Biochemist: The target is ribose 5-phosphate isomerase B: MRVILASDHAGLRLKEKIKKYLARKKIEYEDLGTNSFKSVDYPDYALKVAEKVAKNNNTRGILVCGTGTGMTIAANKVKGIRAVAAYDAYSAKMSRIDNDTNVLGLRGRFFPLEKIKKIINVWLDTPFSGEKRHKWRIKKIRDYEMKR

The starting antibody Fv, numbered sequentially along each chain, is: VH: EVQLVESGGGLVQPGGSLRLSCAASGFSFIFDDMNWVRQAPGKGLEWVGEIDGRVNSGTTHYAESVKGRFTISRDDSKNSLYLQMNSLKTEDTAVYYCARFDDFVDSEYGSGFGLDPWGQGTTVTVSS VL: DIVMTQTPLSLSVTPGQPASISCKSSQSLLFDDGSYYLNWVLQKPGQSPQRLIYEGSNRASGVPDRFSGSGSGTDFTLKISRVEAEDVGVYYCMQVKDYVTFGQGTKLEIK

Computed backbone of the complex, before any changes:
């Protein structure tokens, strides 16, 4: 599994901590920016990550901004992406089990690092259940994407 | 409160076997990498091995001095870390510590990238 | 394997005087964000090891500010500005970049 990372300026510190974590664990990653605290437009980074994840089944994306919401919204506009903004381990886990999420949005401001660690670990560790009712619901989302 | 408590040390003959345990409490054990470190009498600290608590399904890695003889395992339902020691040698005589790898950095609160906490240790003596 | 070399191996210090311990790694411990994969650990007599310094220069919780860590790439220093009686023990540098390895230890004694 390979992780594609990006943040806006508000998520930069947390993104760098996540990179150090992944490097220590020998998890392959690619950082698509930003690389400074200068203000940037989060969709530019979210869309780059989403497009790379959409092209490869063995990749997942992690997006970090102030609240985690904006980059998640932007990523979800890319066909084949199921992005979730997760604020606890349960939501992260169920997003994988039920919805086969492939992009994780994280809150980069005013949020406990221990929760971030648990969210990332649970999200990376949890497989999709593969249950038929969840496959049908994902297919409905995919069919809607294809009509555009 | 985060705690690690080792047990299972004792006297054993060369060639024998012994199983050490480490009971963990006060943290989310399942996702943390756990380590064994030993200290022979009058000697420095020596890393023994690590077991990953992540999506890598508890992958293990060992120091060369123990590879093939020692096995690290974990039981996440019991918050317990184990060290199975086989083909013991007199040079394996040491105090054995378990330690958590703290892998998320929080510079304001003194945590991140290192071994913290450590257990109190359990003594293994290998002699005839 | 990353080899850690500590000097001196023994240090005898008058109370109130400074102390300095050097550690060299066989490979750079620098990470992309400017932090280091280096810890300093103290083992007081009869006790388990305890973390003093992480990331090369950050004091662990409850560690007095007379302890400071510094360094670059492969060369690291632990300083104690004024040694106190409670500082006796063995000090280890420890790399955490590629699993874990320790320096040989430096025994600090009060003269």
């Amino acid at each position: 599994m390979r992780v594609i990372l990006a943040s806006d300026h508000a998520g930069l510190r947390l993104k760098e901590k996540i990179k150090k974590y992944l490097a220590r664990k020998k998890i392959e990653y690619e950082d698509l920016g930003t690389n400074s605290f200068k203000s940037v437009d989060y969709p530019d980074y979210a869309l780059k990550v989403a497009e790379k994840v959409a092209k490869n089944n063995n990749t997942r994306g992690i997006l970090v901004c102030g609240t985690g919401t904006g980059m998640t919204i932007a990523a979800n506009k890319v066909k084949g992406i199921r992005a979730v903004a997760a604020y606890d381990a349960y939501s992260a886990k169920m997003s994988r089990i039920d919805n086969d999420t492939n992009v994780l949005g994280l809150r980069g401001r005013f949020f406990p690092l221990e929760k971030i660690k648990k969210i990332i670990n649970v999200w990376l560790d949890t497989p999709f259940s593969g249950e038929k009712r969840h496959k049908w619901r994902i297919k409905k989302i995919r069919d809607y994407e294809m009509k555009r | 409160e985060v705690q690690l408590v080792e047990s299972g040390g004792g006297l054993v003959q060369p060639g024998g076997s012994l199983r050490l345990s480490c009971a963990a409490s006060g943290f989310s054990f399942i996702f943390d990498d756990m380590n064994w470190v030993r200290q022979a009498p009058g000697k420095g600290l020596e890393w023994v091995g690590e077991i990953d608590g992540r999506v890598n399904s508890g992958t293990t890695h060992y120091a060369e001095s123990v590879k093939g003889r020692f096995t690290i395992s974990r039981d996440d339902s019991k918050n317990s870390l184990y060290l199975q020691m086989n083909s013991l040698k007199t040079e394996d005589t040491a105090v054995y510590y378990c330690a958590r790898f703290d892998d998320f950095v929080d510079s304001e609160y003194g945590s991140g990238f290192g071994l913290d906490p450590w257990g109190q240790g359990t003594t293994v003596t290998v002699s005839s | 394997d990353i080899v850690m070399t500590q000097t001196p191996l023994s240090l005898s210090v008058t109370p109130g005087q400074p102390a300095s311990i050097s550690c060299k790694s066989s490979q750079s411990l620098l990470f992309d964000d400017g932090s280091y994969y280096l810890n300093w650990v103290l083992q007081k007599p009869g006790q388990s090891p305890q973390r003093l310094i992480y990331e090369g220069s950050n004091r662990a919780s409850g560690v007095p500010d007379r302890f400071s860590g510094s360094g670059s790439g492969t060369d690291f220093t632990l300083k104690i500005s004024r040694v106190e009686a409670e500082d006796v023990g063995v000090y280890y540098c420890m790399q955490v970049k590629d699993y874990v390895t320790f320096g040989q230890g430096t025994k600090l004694e009060i003269k």

Structural biologist: All structures and binding effects here are predictions from computer models of the interface, not measurements.

Biochemist: In the first trial, what does heavy-chain R54D + light-chain F31L do to binding?

Structural biologist: Predicted binding weakens. Heavy-chain R54 originally grazes target D125, so an aspartate there might be repelled, while light-chain F31 rests against target K19 and K20. The variant has no reliable pose, and this trial cannot separate the two swaps. The start remains the working design.

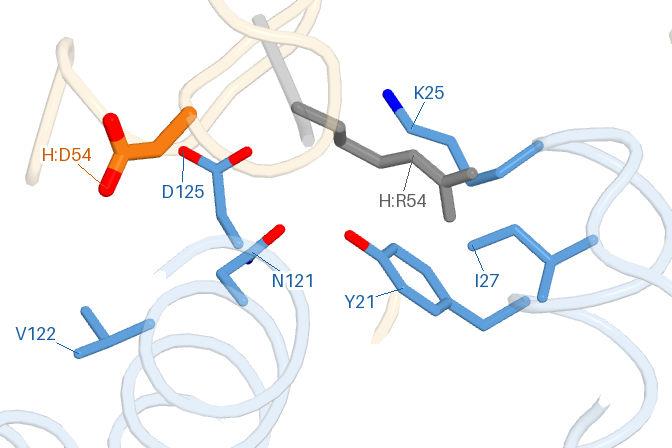
Heavy-chain R54D near target K25, N121 and D125, with the old side chain gray, the new one orange and target residues blue. Throughout, dashed lines are the polar contacts of just the one model drawn; the description keeps to bonds found in a majority of the models.

Biochemist: With heavy-chain F113Q, does the binder hold on any differently?

Structural biologist: Not really; predicted binding is about the same, so the swap is not kept. The phenylalanine, in CDR-H3, lies against target K20, Y21 and R24. Glutamine gives up Y21 but still touches the other two and hydrogen-bonds to the K20 backbone. Elsewhere, heavy-chain D33 gains a salt bridge to target R24 and heavy-chain F31 reaches target K25 and D125, while light-chain V96 loses its backbone bond to R24. These changes may cancel out.

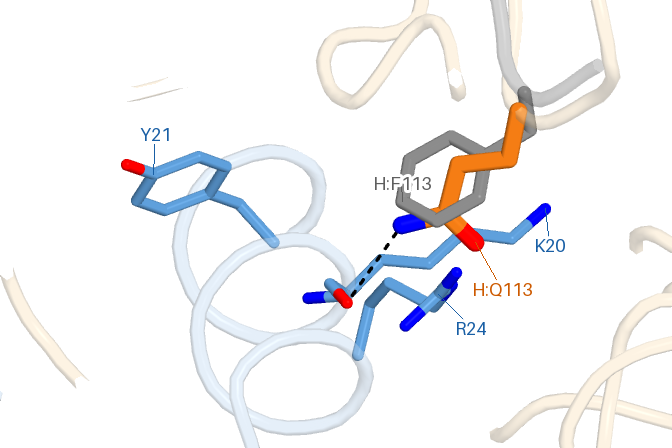
Heavy-chain F113Q with target K20, Y21 and R24.

Biochemist: Does heavy-chain F104R + light-chain Y99I give the target a stronger partner?

Structural biologist: No, a weaker one is predicted. Heavy-chain F104 sits against target Y21 and K117, whereas light-chain Y99 only brushes target R24. Arginine would replace a ring with a positive charge beside a lysine, plausibly a poor fit, but the new contacts are uncertain and neither swap is tested alone.

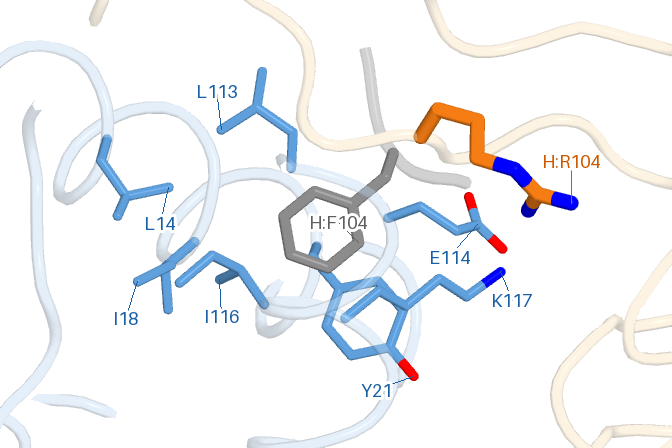
Heavy-chain F104R with target Y21, I116 and K117.

Biochemist: I need a binder at least as good as the working design. Does heavy-chain F113L clear that bar?

Structural biologist: No, it is predicted to fall short. Leucine stays hydrophobic but may not span target K20, Y21 and R24 as the ring does, and it cannot offer glutamine's hydrogen bond. Without a dependable pose, that is an inference.

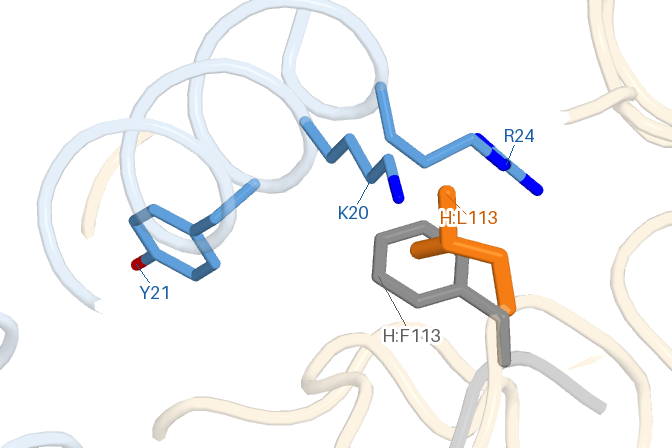
Heavy-chain F113L with target K20, Y21 and R24.

Biochemist: How does light-chain F31L alone compare with the working design in affinity?

Structural biologist: Its computed affinity is lower. This CDR-L1 ring covers target K19 and K20, and lysines have long hydrocarbon stems that suit a flat aromatic face. Leucine probably covers them less well, though the model cannot place it with certainty.

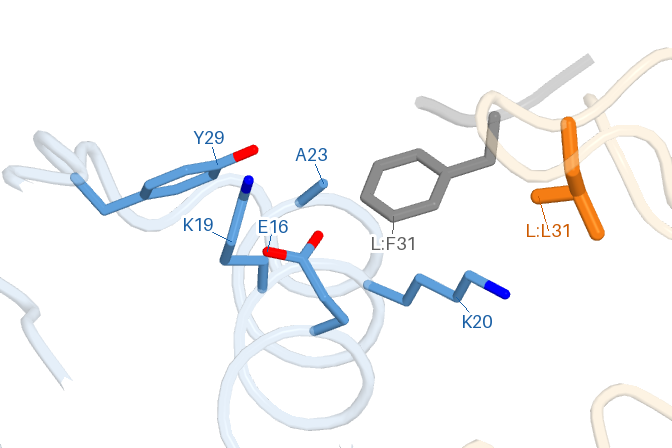
Light-chain F31L with target K19, K20 and A23.

Biochemist: What consequence does heavy-chain F113W have for binding?

Structural biologist: Binding is expected to weaken, and no clear pose emerges. Tryptophan may be too bulky for the space beside target K20, Y21 and R24. Since glutamine is tolerated and leucine is not, fit seems to matter more than hydrophobicity.

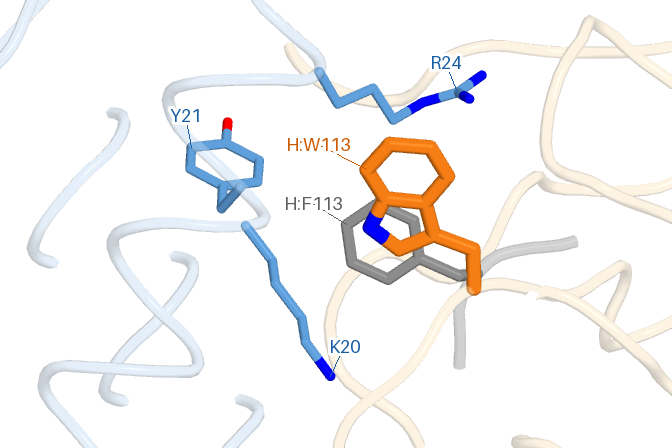
Heavy-chain F113W with target K20, Y21 and R24.

Biochemist: If we swap in light-chain F31E, does the binder's hold change?

Structural biologist: Yes, its predicted hold loosens. Glutamate could in principle pair with target K19 or K20, but there is no trustworthy structure to show that. Opposite charge apparently does not make up for the ring's packing.

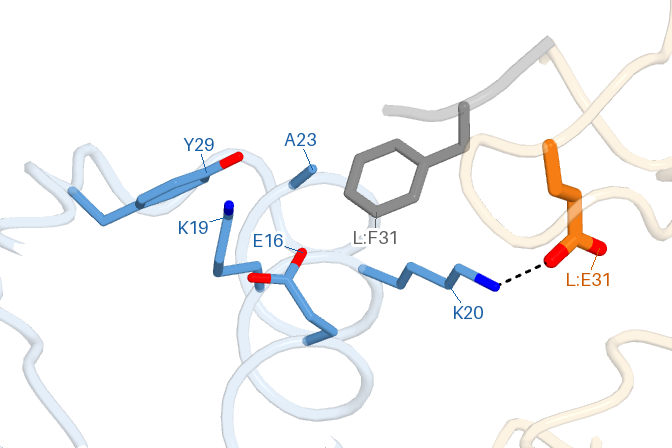
Light-chain F31E with target E16, K19 and K20.

Biochemist: Would heavy-chain D33K + light-chain Y37R make a stronger partner?

Structural biologist: No, the prediction is a weaker one, with its placement unresolved. Heavy-chain D33 forms a salt bridge with target K25, and light-chain Y37 leans on target K20. Both swaps bring positive charge toward lysines, so repulsion from either or both is plausible.

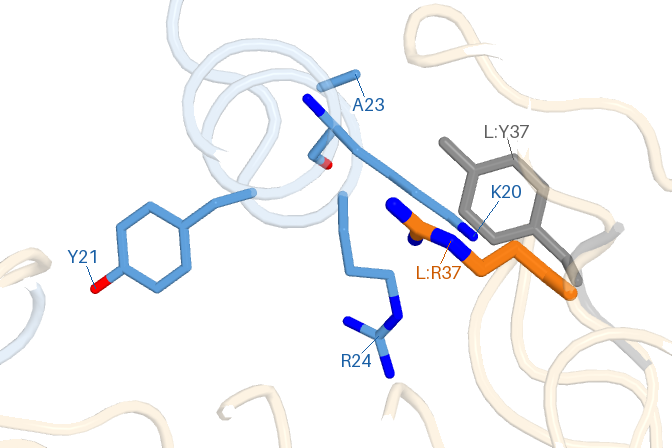
Light-chain Y37R, laid onto the earlier design's pose, with target K20, A23 and R24.

Biochemist: Is heavy-chain F101Y at least as good as the working design?

Structural biologist: No, it falls short in the predictions. This CDR-H3 ring presses against target R24, and tyrosine adds only a hydroxyl. That group may lack room or a bonding partner, but the pose is too uncertain to tell.

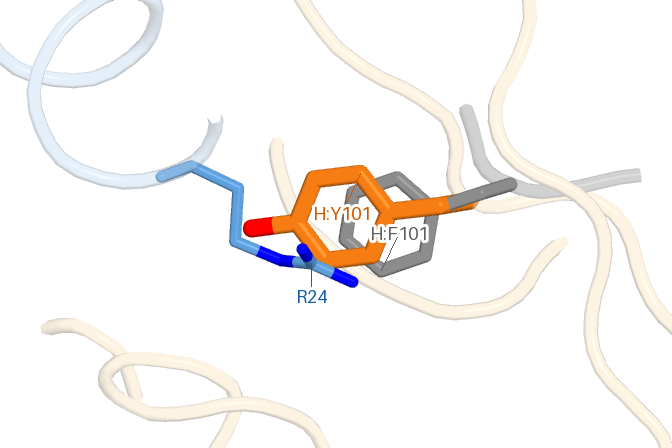
Heavy-chain F101Y with target R24.

Biochemist: How does the affinity of heavy-chain N56K compare?

Structural biologist: It is predicted to outperform the start, and becomes the working design. The CDR-H2 asparagine only skims target K25, and the lysine only skims target D125. Attraction to that aspartate could help, but such faint contacts do not really explain the gain.

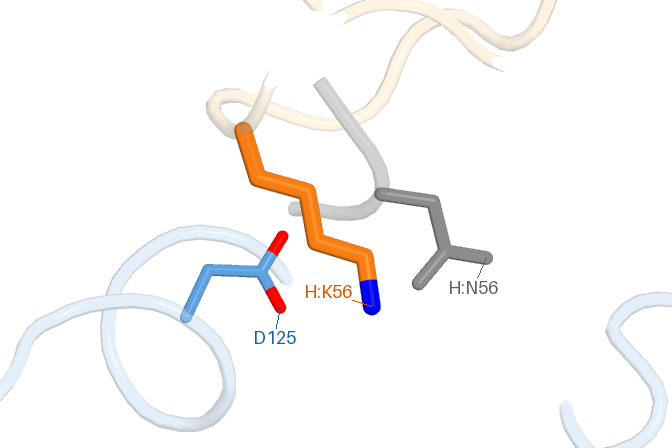
Heavy-chain N56K near target D125, with the old binder laid onto the new pose.

Biochemist: On that background, what does heavy-chain F101I + V105G do to binding?

Structural biologist: Predicted binding strengthens, and both swaps are carried forward. Heavy-chain I101 makes only glancing contact with target R24 and K117, where the ring lay firmly on R24. Heavy-chain position 105 hardly reaches target L113 before or after. Meanwhile, light-chain Y37 gains a hydrogen bond to the backbone of target K20. Smaller CDR-H3 side chains may let the binder settle differently, though neither swap can take the credit alone.

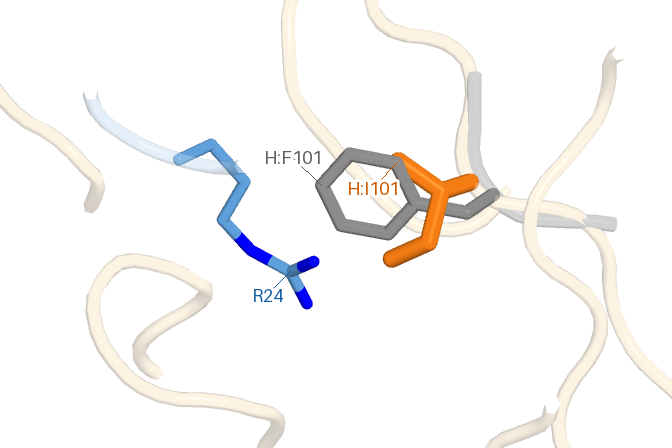
Heavy-chain F101I with target R24.

Biochemist: Does the binder hold on any differently with light-chain D32Y?

Structural biologist: Yes, its modelled hold is far weaker. The CDR-L1 aspartate forms a salt bridge with target K19, while tyrosine merely grazes K19 and target Y29. A close approach of like charges, light-chain D33 and target E16, also disappears without rescuing the variant. The likely cost is trading a polar bond for a bulky ring that finds little to touch.

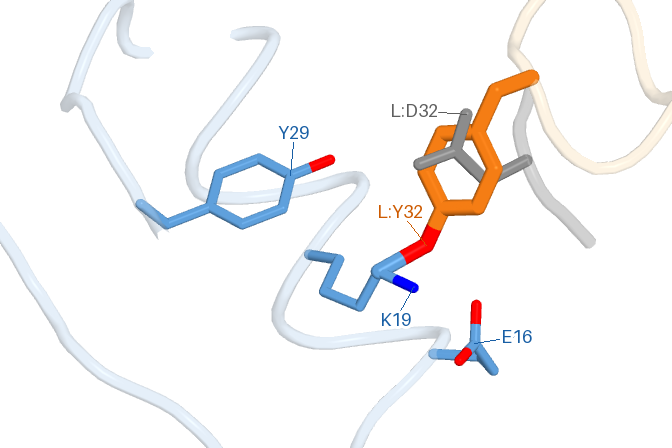
Light-chain D32Y with target E16, K19 and Y29.

Biochemist: Does light-chain S35W + Y37T give the target a stronger partner?

Structural biologist: No, a much weaker one is predicted. Light-chain W35 touches target K20 but loses serine's hydrogen bond to it. Light-chain T37 makes no stable contact, whereas tyrosine both packed against K20 and bonded to its backbone. Light-chain F31 also slips off target K19, and light-chain Y99 loses a backbone bond to target R24. The grip around K20 seems to unravel, with each swap's share unknown.

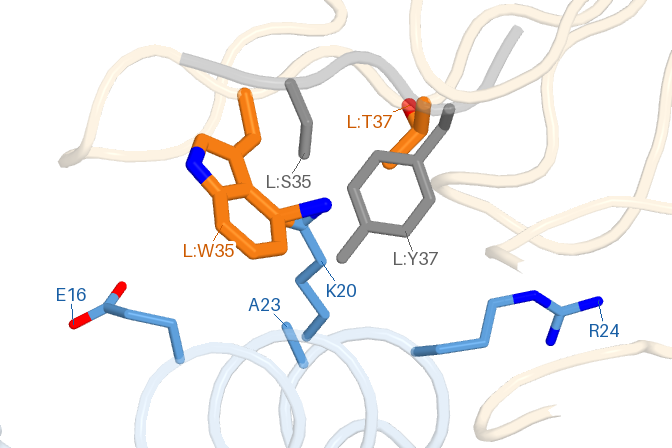
Light-chain S35W + Y37T with target K20, A23 and R24.

Biochemist: Does light-chain D32S meet the bar set by the working design?

Structural biologist: Yes, it roughly matches it in predicted binding, though the aspartate stays. Serine replaces the salt bridge to target K19 with a hydrogen bond. Alongside the tyrosine result, this suggests that a small polar partner for K19 is enough, charged or not.

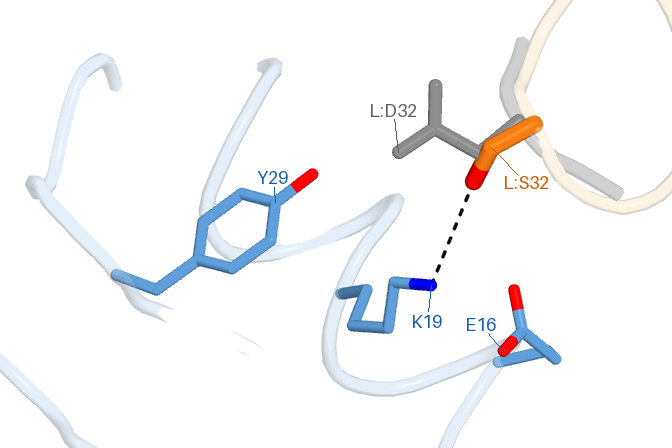
Light-chain D32S with target E16, K19 and Y29.

Biochemist: Where does light-chain V100E stand in affinity?

Structural biologist: Its expected affinity falls below the working design's. The CDR-L3 valine scarcely touches target R24, while glutamate forms a salt bridge with it, and light-chain D33 gains another with target K20. However, the backbone bond from light-chain Y99 to R24 is lost. That loss, and the cost of stripping water from glutamate, may outweigh the new pairs.

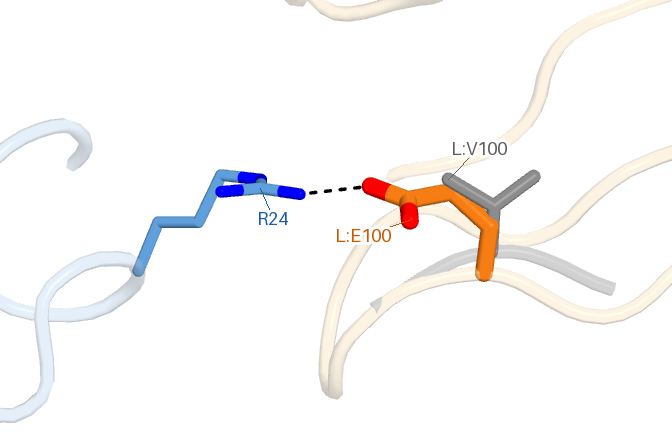
Light-chain V100E with target R24.

Biochemist: What effect does light-chain F31L have on the current working design?

Structural biologist: Predicted binding weakens again. Leucine keeps contact with target K20 but not K19, and light-chain Y37 stops packing against K20. A new salt bridge from light-chain D33 to that lysine does not compensate, which supports the idea that the ring's breadth matters.

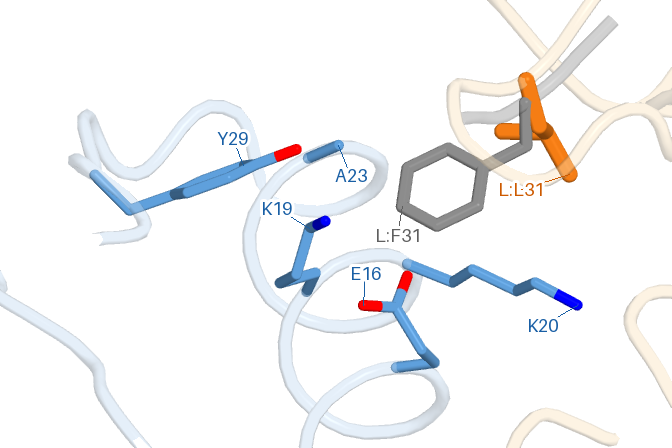
Light-chain F31L with target E16, K19, K20 and A23.

Biochemist: If we swap in light-chain Y37W, does the hold change?

Structural biologist: Yes, the binder is predicted to hold on better, and the swap is kept. Tryptophan gives up tyrosine's bond to the target K20 backbone but spreads across target K20, A23 and R24. Heavy-chain R54 also gains a backbone bond to target K25, heavy-chain V55 meets target L124, and light-chain Y99 meets target K26. The broader ring probably covers this helix better.

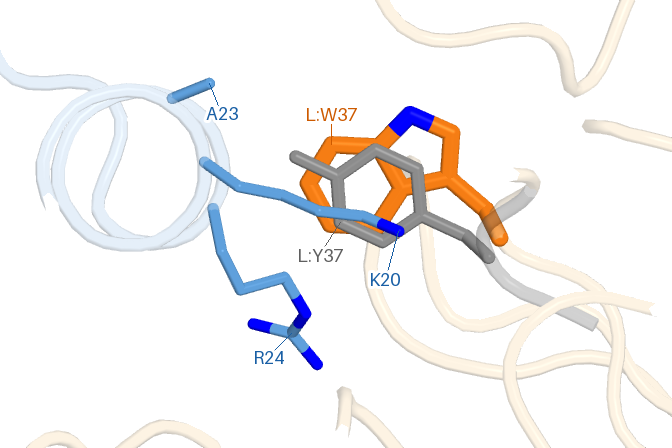
Light-chain Y37W with target K20, A23 and R24.

Biochemist: Which design ranks highest overall?

Structural biologist: The one carrying heavy-chain N56K + F101I + V105G and light-chain Y37W. It is predicted to bind far better than the start, with a confidently modelled interface. Its sequence is: VH: EVQLVESGGGLVQPGGSLRLSCAASGFSFIFDDMNWVRQAPGKGLEWVGEIDGRVKSGTTHYAESVKGRFTISRDDSKNSLYLQMNSLKTEDTAVYYCARIDDFGDSEYGSGFGLDPWGQGTTVTVSS VL: DIVMTQTPLSLSVTPGQPASISCKSSQSLLFDDGSYWLNWVLQKPGQSPQRLIYEGSNRASGVPDRFSGSGSGTDFTLKISRVEAEDVGVYYCMQVKDYVTFGQGTKLEIK

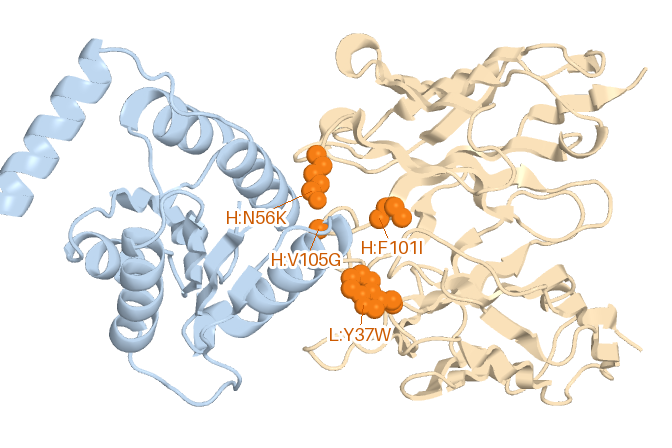
The whole final complex, with the target pale blue, the binder pale orange and side chains that differ from the start as orange spheres.

Biochemist: So what does this target want from a binder?

Structural biologist: The predictions favor aromatic faces against its lysine-rich helices. Light-chain F31 and W37 together cover target K19, K20, A23 and R24. Heavy-chain F104 lies against target K17, Y21, I116 and K117, and heavy-chain F113 against target K20, Y21 and R24, although glutamine serves about as well there.

They also favor well-placed acids. Heavy-chain D32 and D103 pair with target K117, heavy-chain D33 with target K25, and heavy-chain E50 with target R24, while light-chain E55 and D98 pair with target K20 and K26 respectively. Light-chain position 32 suits a small polar residue. Positive residues have a place in CDR-H2, where the final model pairs heavy-chain R54 with target D125 and bonds heavy-chain K56 to the backbone of target K25 and K26. The smaller heavy-chain I101 and G105 are favored as a pair.

The predictions argue against replacing the light-chain F31 ring with leucine or glutamate, against leucine or tryptophan at heavy-chain 113, and against tyrosine at heavy-chain 101 or light-chain 32. Paired swaps also caution against facing the target's lysines with positive charge or dismantling the contacts around target K20. Even an added salt bridge, as with light-chain V100E, can come with weaker predicted binding.